# Side-chain substitutions in a nanobody directed at a DUF3088 domain-containing protein

The starting design was a 126-residue nanobody (VHH), modelled against a DUF3088 domain-containing protein that it engaged mainly through CDR3.

Target sequence: MSRDILYLLKHDFREGPGAAFYCPECTQITGVLALYPQLRHALDVRYVDFPRPRAEIIALIGEANQSCPVLILGDAKRGRVKGVKVETFGDRRFVAGAEEIGKCFSQVHGVGRPH

Starting nanobody: QVQLQESGGGLVQAGGSLRLSCAASGSIISLYPRGWYRQAPGKEREFVAGISRGGGTDYADSVKGRFTISRDNAKNTVYLQMNSLKPEDTAVYYCAVSKHSEPNFGYDGGKRIDYWGQGTQVTVSS

Co-folded model of the target and the binder:
């Protein structure tokens, strides 16, 4: 049984000179995981470096879909997720961006709904 | 309600320069990633240049070294400086803005773009 895979950017990444960055959308999702620890344990959470290409993500859902955060749905999640934009690449389904991922967590894992 | 206001297009001779501007307003905040796409007659829309939340820039191979994207966060405006223009640069140029922290720009043909401008015509004569 495969868990859903959540890809996040590692924080303190560099883009040009100066101070390090973090991904604002990834931190929204990190915040949800902190509020609901049971959700954290239900997921295969993976971190990738900022620069493209992001080979791990590309291998699963293609070059056009390597932005983070992204949630790749496991085989155990076969039903439709109502009101969530679920995208496909081959036979894999995924949810891109913090807003849609948050809605997906609420329906699939019963955590609070994003306001 | 118009949230992107493009300007600076026009007719120019080959070798000349133009500067496009795109002012954003409303819910489009200055740090949202933004870029420029173009569409020539009979062709699909293609990526030209993008600037990330962190100020990193990216360009299509066909314009590298000739075009420069920049932004003025205080004016919520993105610019495209186009130098050494060629007839093949003739197209409608579109301002594009994403609400996502890191859209794919040239990797996805604009799939993650949330706001598009109306377009401004650039015509380069020989």
């Amino acid at each position: 049984m495969s868990r859903d895979i959540l890809y996040l950017l590692k924080h303190d990444f560099r883009e040009g000179p100066g101070a390090a960055f973090y991904c604002p959308e990834c931190t929204q999702i990190t915040g949800v995981l902190a509020l609901y620890p049971q959700l954290r344990h239900a997921l295969d959470v993976r971190y990738v470096d900022f620069p493209r290409p992001r080979a791990e993500i590309i291998a699963l859902i293609g070059e056009a879909n390597q932005s983070c955060p992204v949630l790749i749905l496991g085989d155990a999640k076969r039903g439709r997720v109502k009101g969530v934009k679920v995208e496909t690449f081959g036979d894999r389904r995924f949810v891109a961006g913090a807003e849609e991922i948050g809605k997906c967590f609420s329906q699939v894992h019963g955590v609070g709904r994003p306001h | 309600q118009v949230q992107l206001q493009e300007s600076g297009g026009g007719l120019v001779q080959a070798g000349g320069s133009l500067r496009l501007s795109c002012a954003a307003s409303g819910s489009i905040i200055s740090l949202y990633p933004r870029g420029w796409y173009r569409q020539a007659p009979g062709k699909e829309r293609e990526f030209v240049a993008g600037i990330s939340r962190g100020g990193g820039t990216d360009y299509a191979d066909s314009v590298k070294g000739r075009f420069t994207i920049s932004r003025d966060n205080a004016k919520n405006t993105v610019y495209l400086q186009m130098n050494s223009l060629k007839p093949e640069d003739t197209a409608v140029y579109y301002c594009a803005v994403s609400k996502h922290s890191e859209p794919n720009f040239g990797y996805d043909g604009g799939k993650r773009i949330d706001y598009w401008g109306q377009g401004t015509q650039v015509t380069v004569s020989s």

Residues were numbered sequentially along each chain, not by an antibody scheme. In CDR3, Glu102 formed salt bridges with target Arg52 and Arg54, while binder His100 and Ser101 hydrogen-bonded to Glu25 on a target helix. Binder Asn104, Tyr107 and Asp108 lay along the target loop spanning Glu63 to Ser67, and binder Lys111 reached target Asn65 and Glu87. From CDR2, Ser52 hydrogen-bonded to target Glu15.

All structures, and every gain, loss or retention of binding, were computed rather than measured.

## The CDR3 flank and CDR2

The first variant combined Y107Q and K111E. Binder Tyr107 had rested against target Arg52 and Glu63, and binder Lys111 had bonded to target Asn65 and Glu87. Predicted affinity decreased sharply, and the starting design was retained. Gln107 contacted target Glu63, Ala64 and Gln66, but Glu111 found no lasting partner. Loss of the aromatic ring or an added acid near target Glu87 could have been responsible.

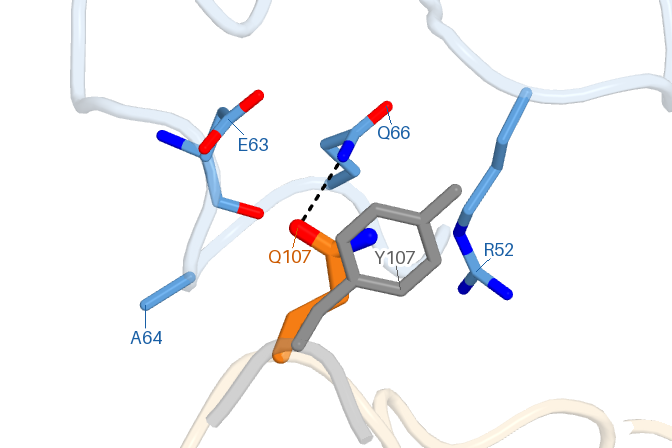
Y107Q beside target Arg52, Glu63, Ala64 and Gln66, with the old side chain gray, the new one orange and target residues blue. These views use one predicted model apiece and draw its polar contacts as dashes; a bond that most other predictions lack is treated as absent in the text.

In CDR2, G56W replaced a glycine that grazed target Glu15. The variant was a poorer predicted binder and was set aside. Tryptophan made the same marginal contact, so the interface offered no clear explanation, although the loop may have needed glycine's flexibility.

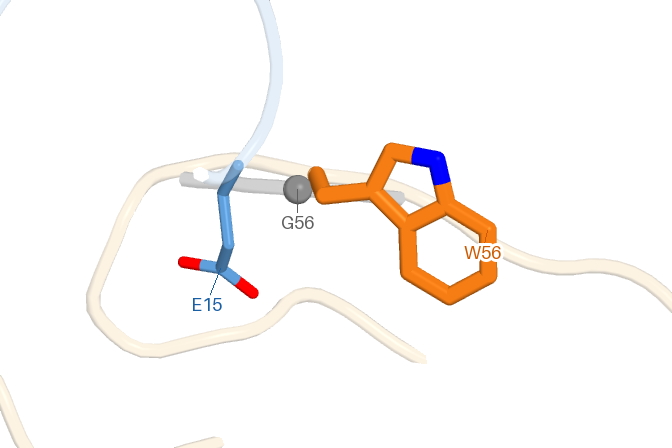
G56W beside target Glu15.

## CDR3 at the target's arginine pair

E102D and I113V were introduced together. Binder Glu102 had engaged target Arg52, Arg54, Ser67 and Cys68, whereas binder Ile113 had no persistent contact. Computed binding went up, and both substitutions were carried forward. Asp102 kept both salt bridges, met target Leu9 and added a backbone hydrogen bond to target Arg52, as did neighbouring binder Pro103. The shorter acid probably let the loop sit closer. Val113 remained off the interface, though its contribution was not isolated.

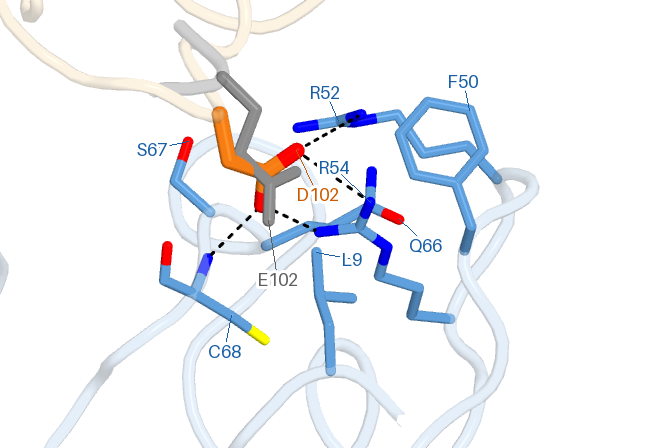
E102D among target Leu9, Arg52, Arg54, Ser67 and Cys68.

N104R replaced an asparagine that hydrogen-bonded with target Arg52, Glu63, Ala64 and Ser67. Predicted affinity increased, making this the best design so far. Arg104 exchanged those bonds for a salt bridge with target Glu15 and lay against target Arg52. Elsewhere, the backbone of binder Gly56 bonded to target Glu15, and binder Lys99 paired with target Glu99. The longer side chain may have fitted better along target Arg52, so the gain need not have come from charge.

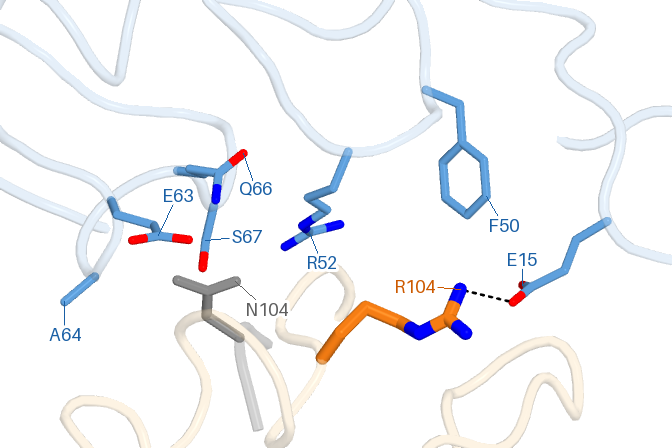
N104R with target Glu15, Arg52, Glu63, Ala64 and Ser67.

The next variant paired D102Y with R104L, replacing the binder's salt-bridge partners for target Arg52, Arg54 and Glu15. Computed binding went down steeply, and neither substitution was kept. Tyr102 settled against target Leu9, Phe13, Cys23 and Phe50, and Leu104 against target Arg52, Arg54 and Gln66. Nonpolar contact apparently could not compensate for leaving the target arginines without their acid, although the two effects were not separated.

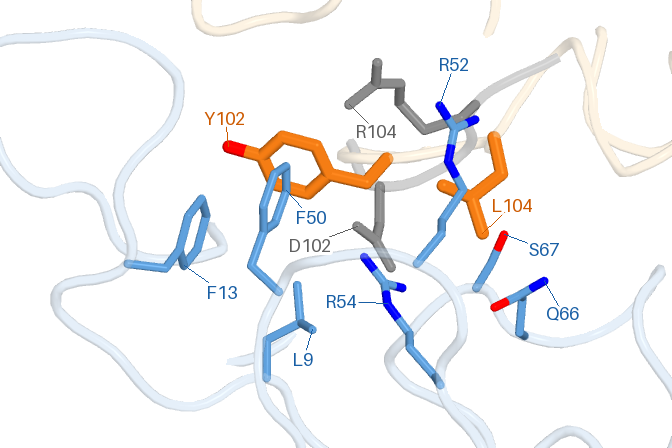
D102Y and R104L with target Leu9, Phe13, Phe50, Arg52, Arg54 and Gln66.

P103A removed a proline ring that leaned on target Ser67. This variant was a better predicted binder and became the best design so far. Ala103 only brushed that serine, but binder Asp102 regained a backbone hydrogen bond to it, while binder His100 lost its hydrogen bond and close contact with target Glu25. Releasing proline's backbone constraint may have let the adjacent aspartate seat more favourably.

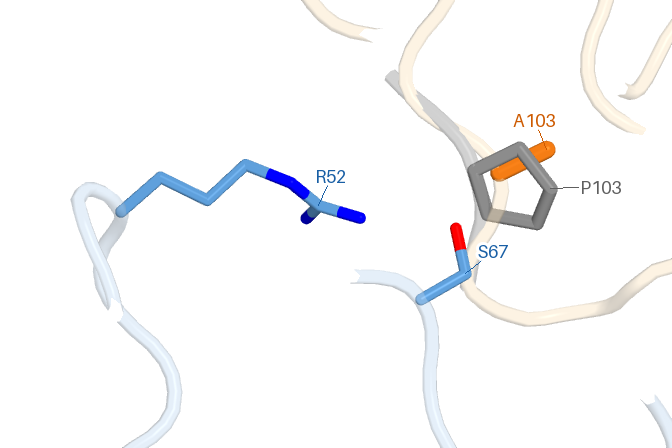
P103A near target Arg52 and Ser67.

## Around target Phe21, Pro24 and Glu25

S101K changed a serine that touched target Pro24 and hydrogen-bonded to target Glu25 through both backbone and side chain. Predicted affinity decreased, so serine stayed. Lys101 lay against both residues and kept the backbone bond, but formed no salt bridge. A small, well-placed hydroxyl seemed to suit this helix better than a long, flexible cation.

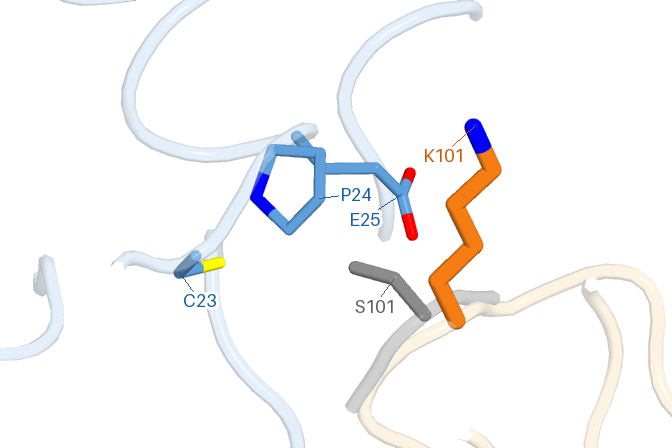
S101K beside target Cys23, Pro24 and Glu25.

R53E reversed the charge of a CDR2 arginine in faint contact with target Pro24. Computed binding went down, and the substitution was dropped. Glu53 made no sustained contact. So small a change in contacts explained little, although repulsion from target acids such as Glu15 and Glu25 was plausible.

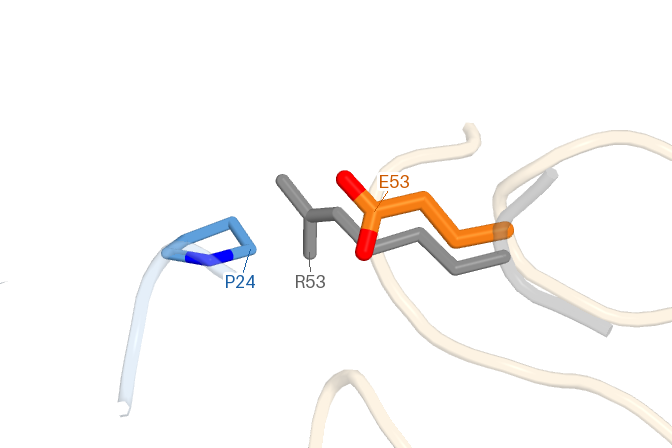
R53E near target Pro24.

G54R added a side chain where binder Gly54 had skimmed target Glu15 and Phe21. The result was a poorer predicted binder than the best design so far. The new arginine rested on target Phe21, but binder Gly56 lost its backbone hydrogen bond to target Glu15, suggesting that the added bulk had shifted the CDR2 turn.

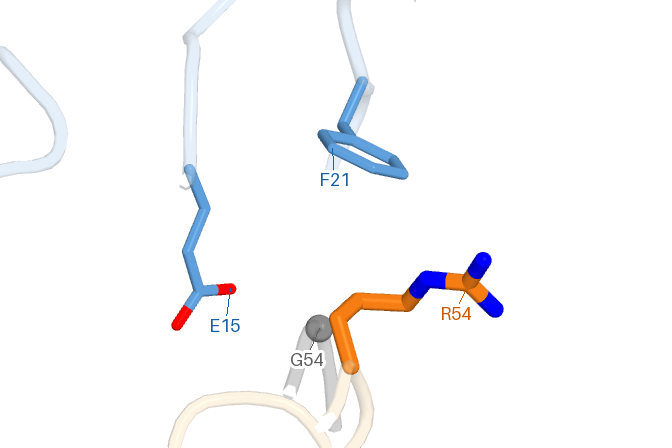
G54R with target Glu15 and Phe21.

## The target loops bearing Glu15, Arg52 and Ser67

R104Q neutralized the binder arginine that paired with target Glu15 and lay along target Arg52. Predicted affinity was essentially unchanged, and arginine was retained. Gln104 lacked the salt bridge but stayed against target Arg52 and hydrogen-bonded to it. A positive charge thus appeared dispensable when another long, polar side chain took its place.

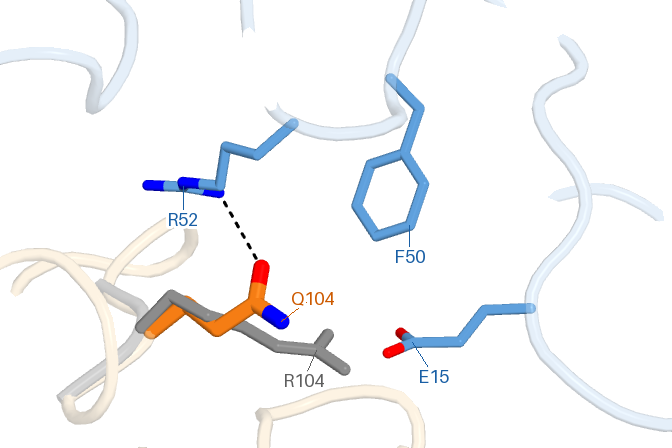
R104Q with target Glu15, Phe50 and Arg52.

D102L was combined with D108E. Binder Asp102 had held target Arg52, Arg54, Ser67 and Cys68, while binder Asp108 had only just reached target Ala64. Predicted affinity decreased greatly, and both substitutions were discarded. The nanobody could not be placed reliably on the target, so no new contacts could be assigned. Loss of the acid at position 102 was the likelier cause, though the pair did not establish this.

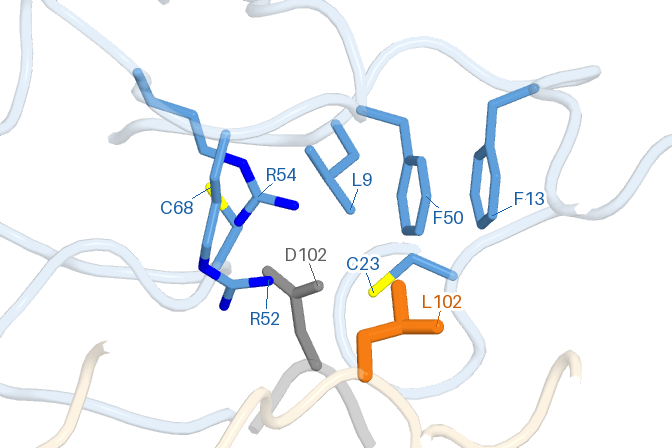
D102L with target Leu9, Phe13, Phe50, Arg52 and Arg54.

D102S alone exchanged the same aspartate, with its salt bridges to the target arginines, for a small neutral residue. Computed binding went down far below that of the best design so far. Ser102 preserved backbone-mediated hydrogen bonds with target Arg52 and Cys68, but the salt bridges and the contacts with target Ser67 disappeared. Polarity without negative charge appeared insufficient here.

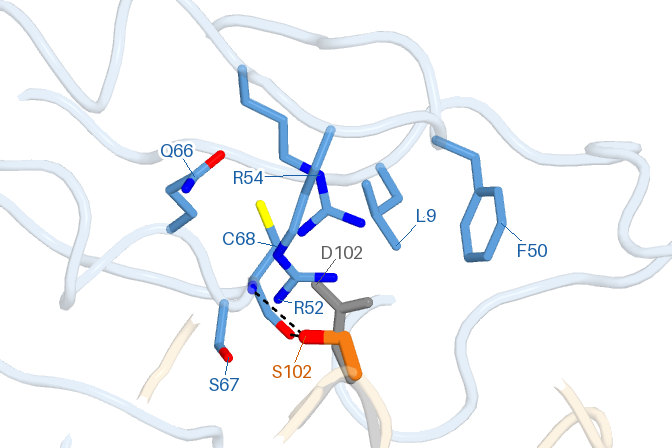
D102S among target Arg52, Arg54, Ser67 and Cys68.

In CDR2, G54L replaced the glycine lying lightly against target Glu15 and Phe21. Predicted affinity decreased, and glycine was kept. Leu54 made closer contact with both, yet the backbone bond from binder Gly56 to target Glu15 was again lost. Since leucine and arginine behaved alike, bulk or backbone geometry probably mattered more than charge.

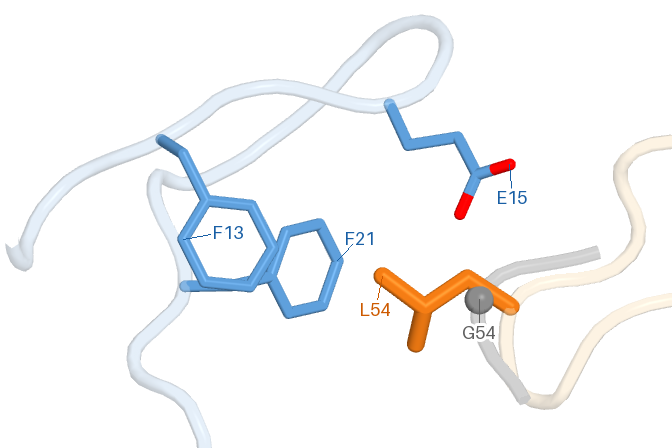
G54L beside target Phe13, Glu15 and Phe21.

D102E restored the original glutamate in place of the aspartate bridging target Arg52 and Arg54. The variant was a much poorer predicted binder and was not adopted. Glu102 kept backbone hydrogen bonds to target Arg52 and Ser67 and lay against target Leu9 and Cys23, but formed neither salt bridge. Glutamate had made both in the starting design, so the altered loop may no longer have accommodated its extra methylene in that orientation.

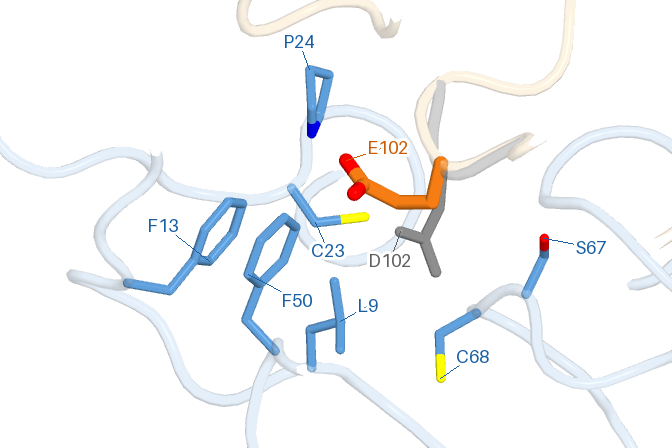
D102E with target Leu9, Cys23, Ser67 and Cys68.

## Along the sides of CDR3

Y107F removed the hydroxyl from the binder tyrosine resting on target Arg52. Computed binding held about level, and tyrosine remained. Phe107 made the same contact, suggesting that the ring, a common partner for arginine, mattered more than the hydroxyl.

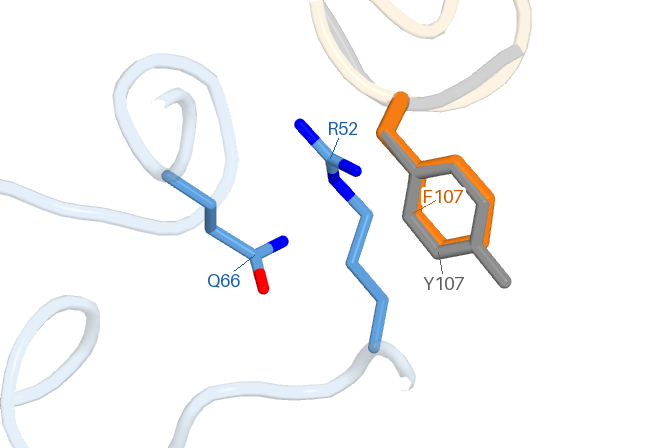
Y107F near target Arg52 and Gln66.

H100N and R104N were made together. Binder His100 had been loosely in touch with target Glu25, Ala96 and Gly97, and binder Arg104 had engaged target Glu15 and Arg52. A large decrease in predicted affinity followed, and neither was carried forward. Asn100 made only glancing contacts, while Asn104 stayed against target Arg52 with neither arginine's salt bridge nor glutamine's hydrogen bond. Asparagine may have been too short at position 104, but a cost from H100N could not be excluded.

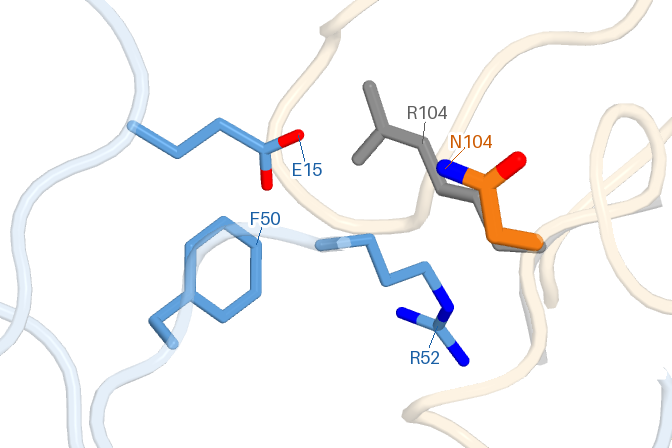
R104N with target Glu15, Phe50 and Arg52.

K111T replaced the lysine that hydrogen-bonded to target Asn65 and formed a salt bridge with Glu87 on a target strand. Predicted affinity stayed about the same, leaving the best design so far in place. Thr111 merely grazed target Ala64 and Asn65. The lysine's bonds therefore seemed to add little, perhaps because water competed for them.

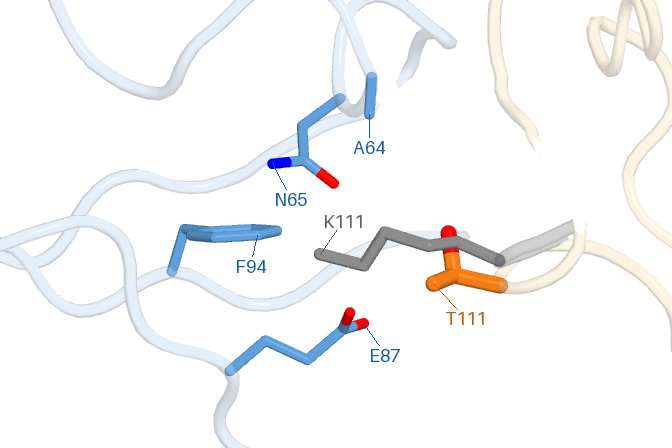
K111T near target Ala64, Asn65, Glu87 and Phe94.

## The interface as a whole

The best design overall carried E102D, P103A, N104R and I113V, and was a far better predicted binder than the starting nanobody.

Final nanobody: QVQLQESGGGLVQAGGSLRLSCAASGSIISLYPRGWYRQAPGKEREFVAGISRGGGTDYADSVKGRFTISRDNAKNTVYLQMNSLKPEDTAVYYCAVSKHSDARFGYDGGKRVDYWGQGTQVTVSS

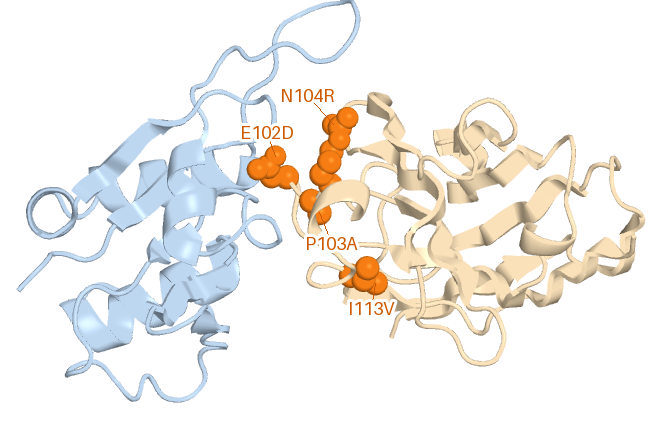
The final complex, with the target pale blue, the binder pale orange and side chains that differ from the start as orange spheres.

Above all, the predictions favoured a short acid at binder position 102, paired with target Arg52 and Arg54 and hydrogen-bonded to target Ser67 and Cys68. Every variant that replaced this aspartate lost much computed binding, including the single substitutions to serine and glutamate. Around it, the favoured binder residues were serine over lysine at 101, alanine over proline at 103, and a long polar side chain, arginine or glutamine, at 104 against target Arg52. Either tyrosine or phenylalanine served at binder position 107, and position 111 tolerated threonine. Valine at binder position 113 was never assessed alone.

In CDR2, the predictions favoured keeping glycine at 54 and 56, along with the backbone bond to target Glu15, and avoiding an acid at 53. They also disfavoured losing the ring at binder position 107 together with reversing the charge at 111. More generally, they argued against adding bulky side chains at the expense of the polar contacts with target Glu15, Glu25 and the arginine pair.